Nanobody substitutions against an OsmC-like protein

The target is an OsmC-like protein from Rikenellaceae.

Target sequence: MIQQVTIQMTSARTYVLEGNKKCDQLNPKELMLLAGVTCAGMTAMAIMEKERVSPTRFELSISGELDTETVQSSSVFKSFRIVYNVQCECENDQMKVSRAINLAHDKHCGGVQMLRKIAPVADEIAIVNTK

Starting nanobody, numbered sequentially along its chain: EVQLVESGGGLVQPGGSLTLSCAASGFTFSDYAMAWYRQAPGKKRELVAGIVNERNPYYMDSVKGRFTISRDNAKNSVYLQMNSLRAEDTAVYYCATAKLSPGRTILFNFDLWGQGTLVTVSS

Backbone model:
Amino acid sequence: MIQQVTIQMTSARTYVLEGNKKCDQLNPKELMLLAGVTCAGMTAMAIMEKERVSPTRFELSISGELDTETVQSSSVFKSFRIVYNVQCECENDQMKVSRAINLAHDKHCGGVQMLRKIAPVADEIAIVNTK
Amino acid sequence: EVQLVESGGGLVQPGGSLTLSCAASGFTFSDYAMAWYRQAPGKKRELVAGIVNERNPYYMDSVKGRFTISRDNAKNSVYLQMNSLRAEDTAVYYCATAKLSPGRTILFNFDLWGQGTLVTVSS
């Protein structure tokens, strides 16, 4: 069974949940996903700020596959996938944003590192030049 | 010579459907990502949907569940199936292409554009 959470980062390094949902509308598994993906987004944007680059749109989606084939009733995540969808206005910005996301995802985001201790984390990074 | 030619635009009532097509020539189609952009009067051009070989399509939030992007590499064509059309979908729709970058990060630099096809959603 797949759980999925999608957020849009704001220019203030906050986020908005897809469909303008509030956190109390998410189940506990979705809240775990949200914690990881917001860490990824906020860490990446902090690096972008140091590099003096801002994306024009920064969307993140995280999905987790629950292990529902166990004998026990509890379901745990057996895999994660984080998709980064970003819009920029020039190639130099795309390169800086790519570096920032790679650093956050691979190294600096504690939330993603904690997810990796649970299950493998796959990633996909797409950065569109809108000009 | 590299060309992108859109077709399939027209007038449709709200709730209706259209299929846009984009024929590509002059490059190795399978090496390129394809996208649809739109521009409504007085508005900035916005990405609608994108598709890469062997990857999931990408959609803007306002069209998820209503629009489907697909590609046919044998015909060097990309399609946009638009269902449940609304008045706010009225725009000129542009096909665009970008060369795929290697690696786990895909950088889309859409530097080749078609001339556009008009979609009007009106009662």

All structures and effects on binding described here are computed estimates, with no experimental test behind them.

1. Q: The starting design is the first reference. What does R104K do in the binder's CDR3 loop? A: It underperforms in silico. Arginine forms salt bridges with target D106 and D123 and a hydrogen bond with target N102. Lysine keeps the charge but may be unable to span these partners. Its own contacts are unknown, since the variant cannot be placed reliably.

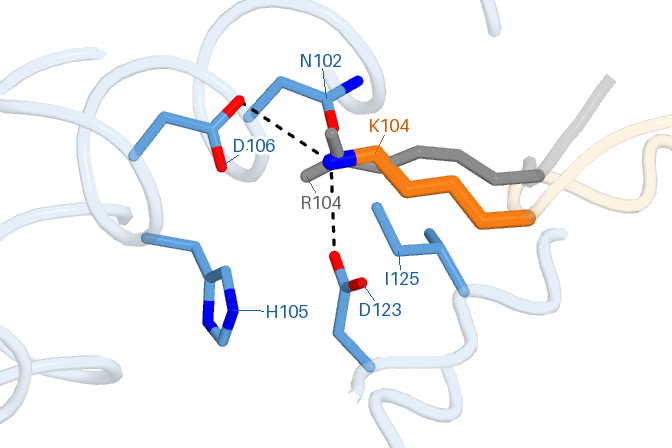
Binder R104K near target N102, D106 and D123, with the old side chain gray, the new one orange and target residues blue. Dashes in these pictures mark polar contacts in a single prediction; the text goes by what most predictions agree on, which may be fewer bonds.

2. Q: How does R104L+N109K compare with the reference? A: The pair is predicted to destabilize the complex. Leucine cannot make the salt bridges of binder R104, and replacing binder N109 puts hydrogen bonds to target Q94 and N129 at risk. Either could matter, and the modeled binding position is too uncertain to tell.

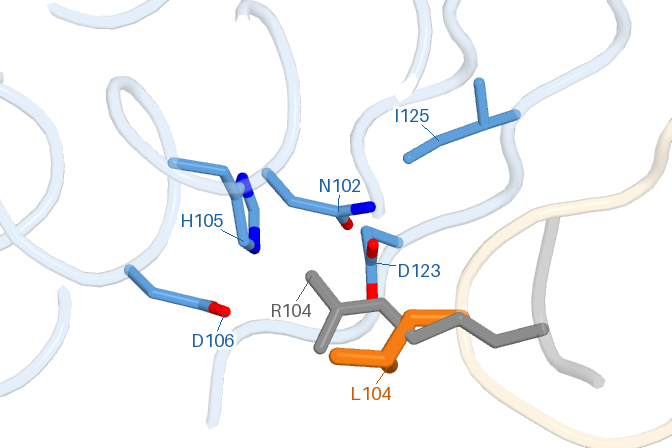
Binder R104L near target N102, D106 and D123.

3. Q: What follows from Y58H+F110T? A: The predicted effect is negative. Binder Y58, in CDR2, hydrogen-bonds to target R57 and rests against target N85, while binder F110 covers target V128. Smaller, more polar side chains may cover these strands less well, though there is no dependable structure to confirm it.

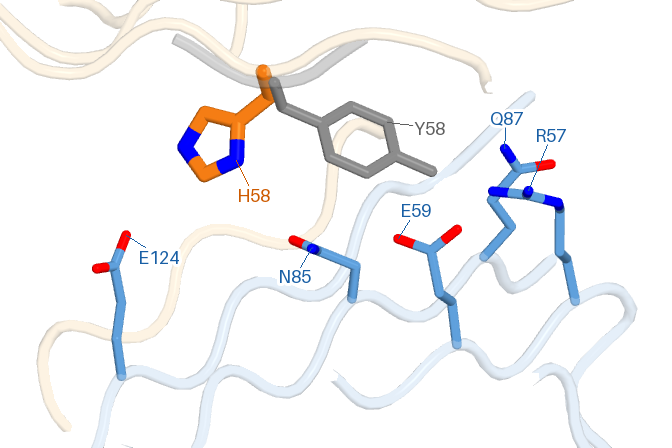
Binder Y58H, overlaid on the reference pose, near target R57 and N85.

4. Q: What happens with I106Y? A: It outperforms the reference in silico and takes its place. The binder backbone here keeps its hydrogen bonds to target I125 and I127, pairing like a neighboring strand in a sheet. The tyrosine also lies against target E124, which plausibly explains the gain. Elsewhere, binder D61 gains packing against target R57.

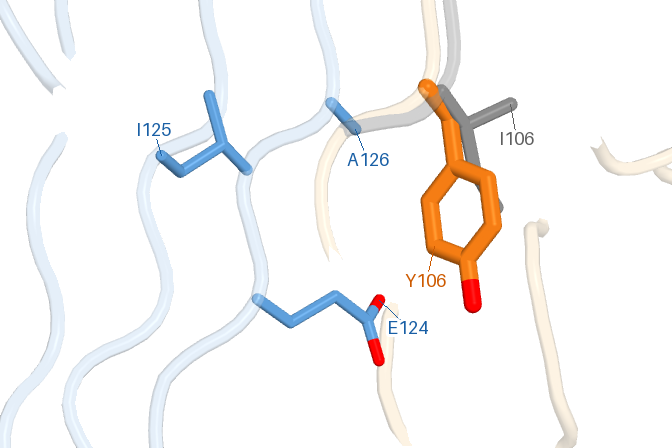
Binder I106Y beside target E124, I125 and A126.

5. Q: With Y106 now in the binder, how does L107I+F110M fare? A: This variant underperforms in silico. In the reference, binder L107 nestles among target Q94, M95 and I127, between a helix and a strand, and binder F110 meets target V128. Both replacements remain hydrophobic, which suggests a problem of shape, but their arrangement is unresolved.

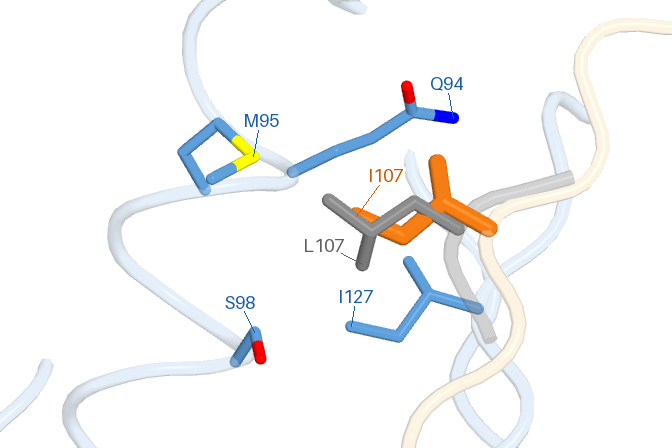
Binder L107I near target Q94, M95 and I127.

6. Q: What does L107I do alone? A: It is predicted to destabilize the complex, even without F110M. Isoleucine branches closer to the backbone than leucine, and its particular shape may fit poorly among target Q94, M95 and I127. That remains an inference, because the model settles on no clear binding position.

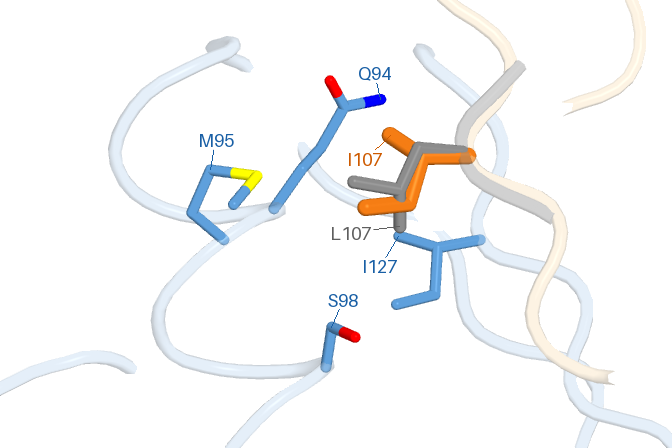
Binder L107I with target Q94, M95, S98 and I127.

7. Q: What is the effect of V52N+F108N? A: The predicted effect is strongly negative. Binder V52 only grazes target E124 and A126. Binder F108 sits against target V128, and its backbone hydrogen-bonds to target Q94, I127 and N129. A polar side chain there might unsettle the strand pairing, but the variant's geometry is uncertain and V52N may share the blame.

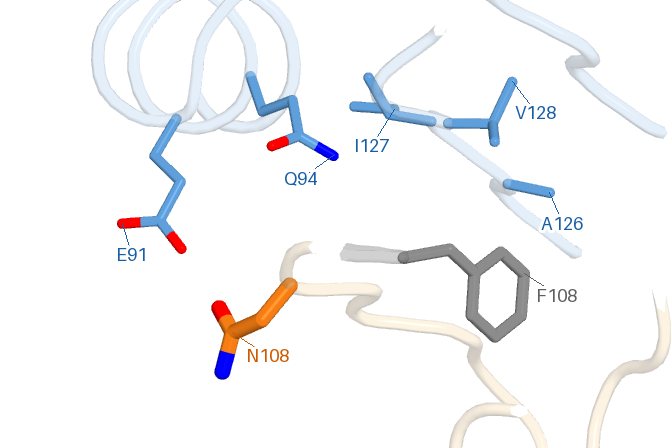
Binder F108N, overlaid on the reference pose, near target Q94, I127 and V128.

8. Q: How does T105S compare? A: Predicted binding is essentially unchanged, and the reference stays. Serine still touches target I125 and adds a hydrogen bond to target S98. Meanwhile, binder R104 loses its packing against target D123 and its backbone bond to target I125, so gains and losses may cancel.

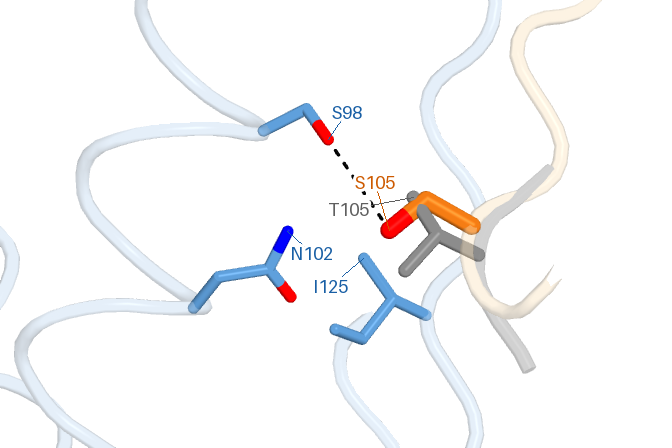
Binder T105S near target S98, N102 and I125.

9. Q: What comes of Y106F+L107I? A: The combination underperforms in silico, with no trustworthy placement on the target. Phenylalanine removes the hydroxyl from the binder ring that meets target E124. Since L107I was already unfavorable alone, this step says little about the value of that hydroxyl.

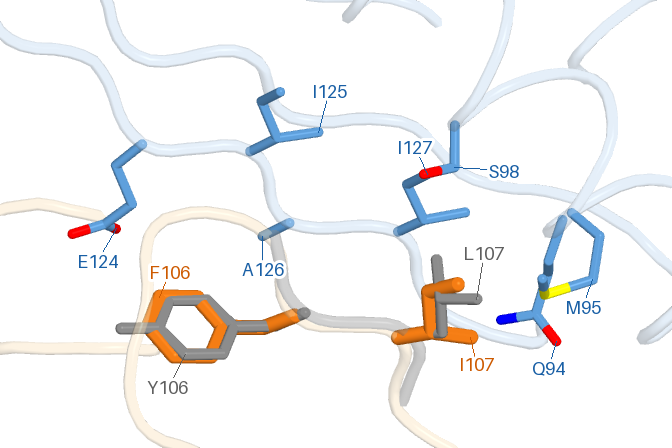
Binder Y106F+L107I near target Q94, M95, E124 and I127.

10. Q: What does F108L do? A: It is predicted to stabilize the complex greatly and becomes the reference. Leucine preserves the backbone bonds to target Q94, I127 and N129 and the contact with target V128. Binder N56 gains packing against target E124, while binder Y37 and L47 lose contacts with target T130, and binder D61 loses packing against target R57. A smaller hydrophobic side chain may sit more comfortably here, but the contacts do not explain so large a gain.

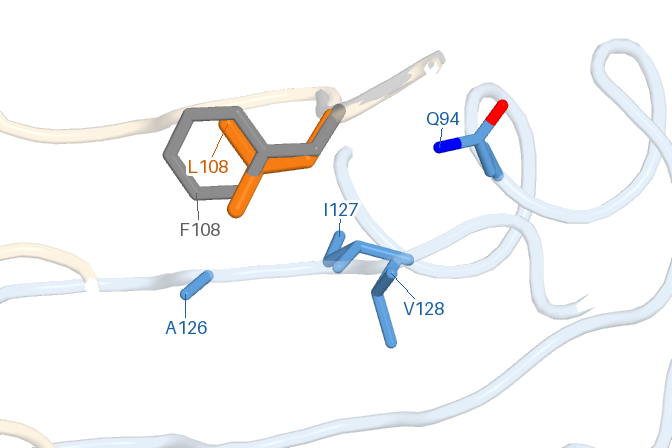
Binder F108L near target Q94, I127 and V128.

11. Q: How does N56S in CDR2 fare? A: Its predicted effect is negative. The asparagine hydrogen-bonds to target N85 and E124 and also presses against the latter. Serine retains only the bond to target E124, probably because it is too short to link both strands.

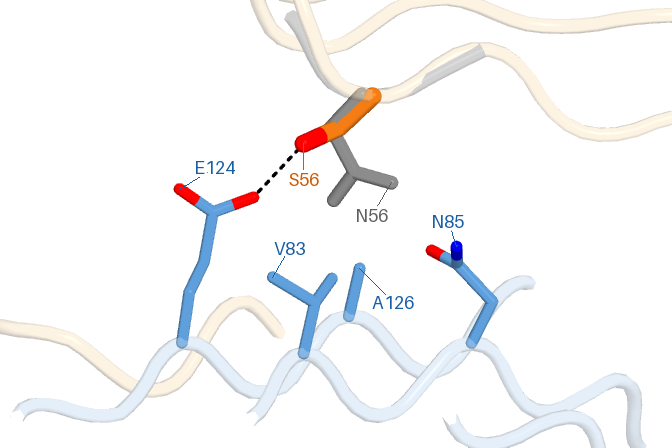
Binder N56S near target N85 and E124.

12. Q: What happens with R104K+N109Y? A: Together they underperform in silico. Lysine loses the salt bridges to target D106 and D123 and the hydrogen bond to target N102. Tyrosine lies against target E91 and N129 but gives up the hydrogen bonds to target Q94 and N129. New contacts from binder framework residues Y37 and L47 apparently fail to compensate.

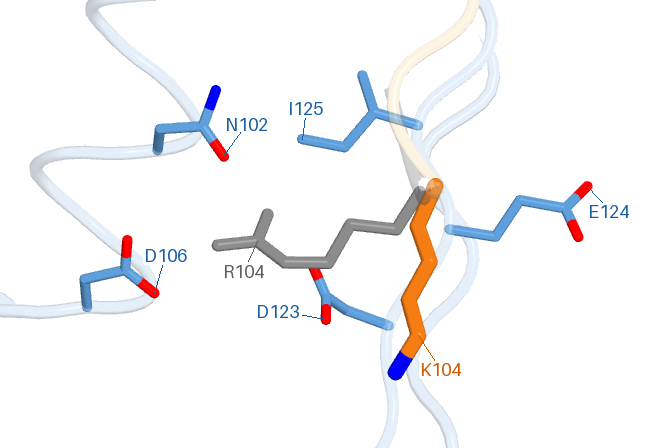
Binder R104K near target N102, D106 and D123.

13. Q: What is the result of N53L+F110Y? A: The predicted effect is neutral, so neither is kept. Leucine loses the hydrogen bond that binder N53 makes to target E124, but binder R55 forms a salt bridge with that glutamate, perhaps making up for it. Tyrosine covers target V128 as phenylalanine does.

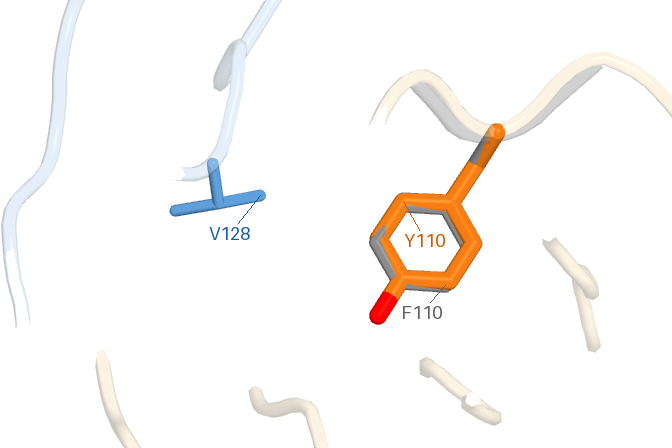
Binder F110Y beside target V128.

14. Q: How does Y58F+T105G compare? A: It roughly matches the reference in silico and is not carried forward. Either ring at binder position 58 contacts target N85 and V128. Glycine only brushes target I125, and binder R104 loses its backbone bond to that residue. The substitutions could each be neutral or could offset one another.

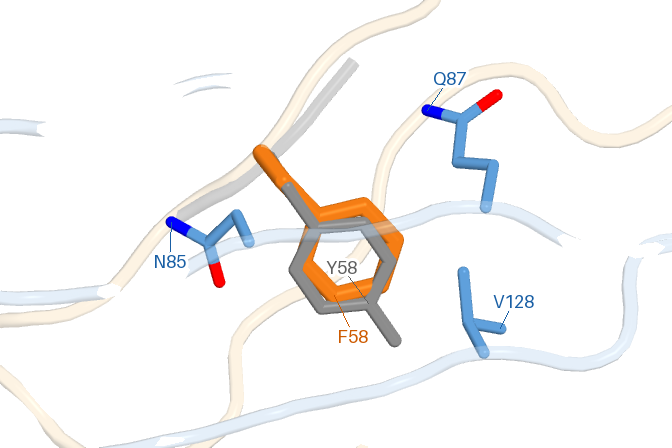
Binder Y58F near target N85, Q87 and V128.

15. Q: What about Y58F+S101G? A: The predicted effect is positive, and this variant becomes the reference. Phenylalanine keeps the contacts with target N85 and V128, and binder position 101 has no lasting target contact before or after, so the contacts leave the gain unexplained. Glycine might ease a bend in CDR3, but neither substitution is tested alone.

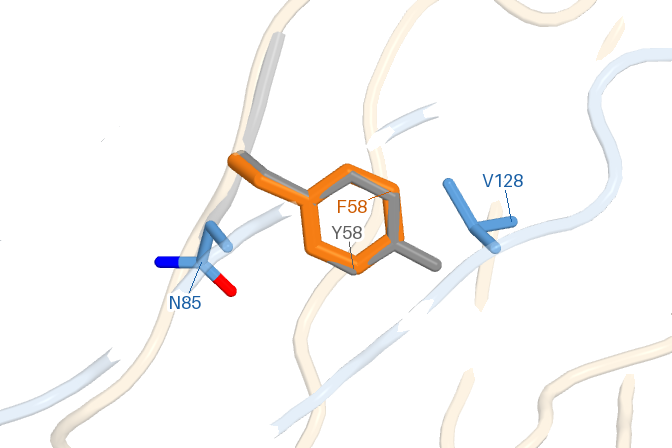
Binder Y58F beside target N85 and V128.

16. Q: What does R104K do on this reference? A: It makes little difference in silico, and arginine stays. Lysine keeps a salt bridge to target D123 and the backbone bond to target I125, while losing the links to target N102 and D106. The contrast with step 1 suggests that the intervening substitutions make the interface less dependent on arginine.

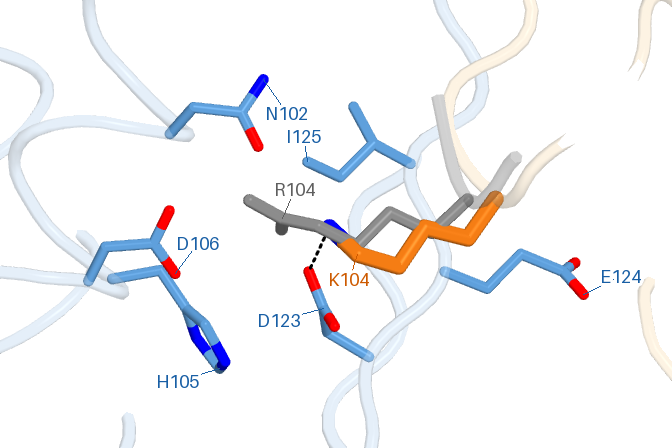
Binder R104K near target N102, D106, D123 and I125.

17. Q: How does F58L+L107T fare? A: Predicted stability is about level, and the reference stands. Leucine still meets target N85 and V128. Threonine touches target Q94 but loses target I127, while the binder framework gains contacts with target Q87 and T130. Threonine branches as isoleucine does, so branching alone is an unlikely explanation for step 6, although the surrounding sequence differs.

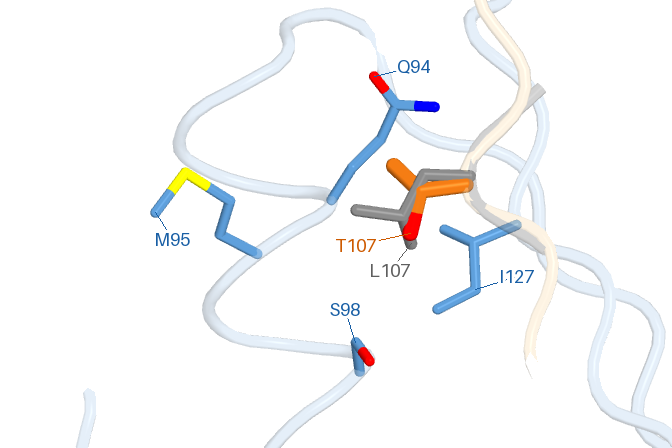
Binder L107T near target Q94, M95 and I127.

18. Q: What does Y106F do alone? A: The predicted effect is neutral, and tyrosine is retained. Phenylalanine keeps the packing against target E124 and the backbone bonds to target I125 and I127. This suggests that the ring, more than its hydroxyl, supplies the benefit in step 4.

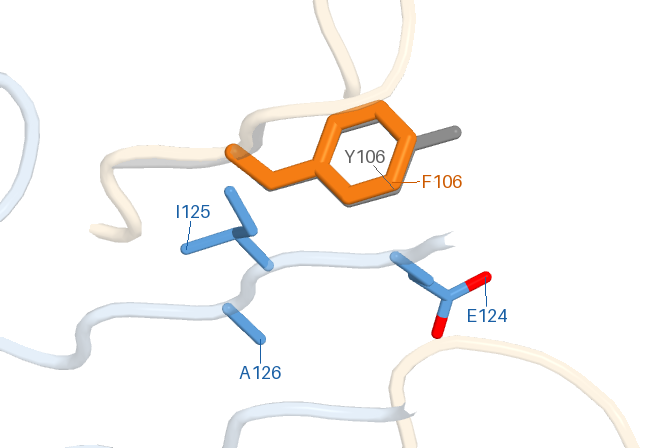
Binder Y106F beside target E124, I125 and A126.

The best design is the reference from step 15, which carries Y58F+S101G+I106Y+F108L and far outperforms the starting design in silico.

Its sequence: EVQLVESGGGLVQPGGSLTLSCAASGFTFSDYAMAWYRQAPGKKRELVAGIVNERNPFYMDSVKGRFTISRDNAKNSVYLQMNSLRAEDTAVYYCATAKLGPGRTYLLNFDLWGQGTLVTVSS

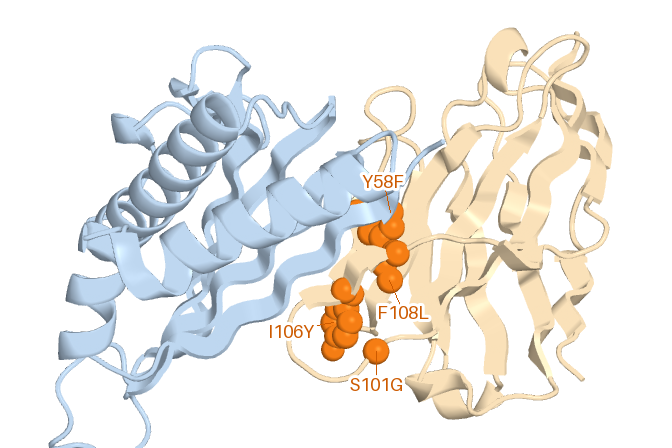
The whole final complex, with the target pale blue, the binder pale orange and side chains that differ from the start as orange spheres.

The predictions favor a binder whose CDR3 backbone, at positions 104, 106 and 108, pairs with the target strand from I125 to N129. Along this stretch of the binder they favor an aromatic ring at 106 against target E124, leucine at 107 between target Q94 and I127, and especially leucine at 108 against target V128. A ring at binder 110 covers that same valine.

Around this core, the favored binder has a hydrophobic side chain at 58, with phenylalanine there and glycine at 101 supported only as a pair. Asparagine at binder 56 links target N85 and E124, and asparagine at binder 109 links target Q94 and N129. Arginine at binder 104 reaches target D106 and D123, and lysine matches it only in the best design.

The predictions argue against serine at binder 56 and isoleucine at binder 107. Less directly, since the evidence comes from paired substitutions, they discourage removing the binder's charge at 104, making 108 polar, enlarging 109 or giving up the ring at 110.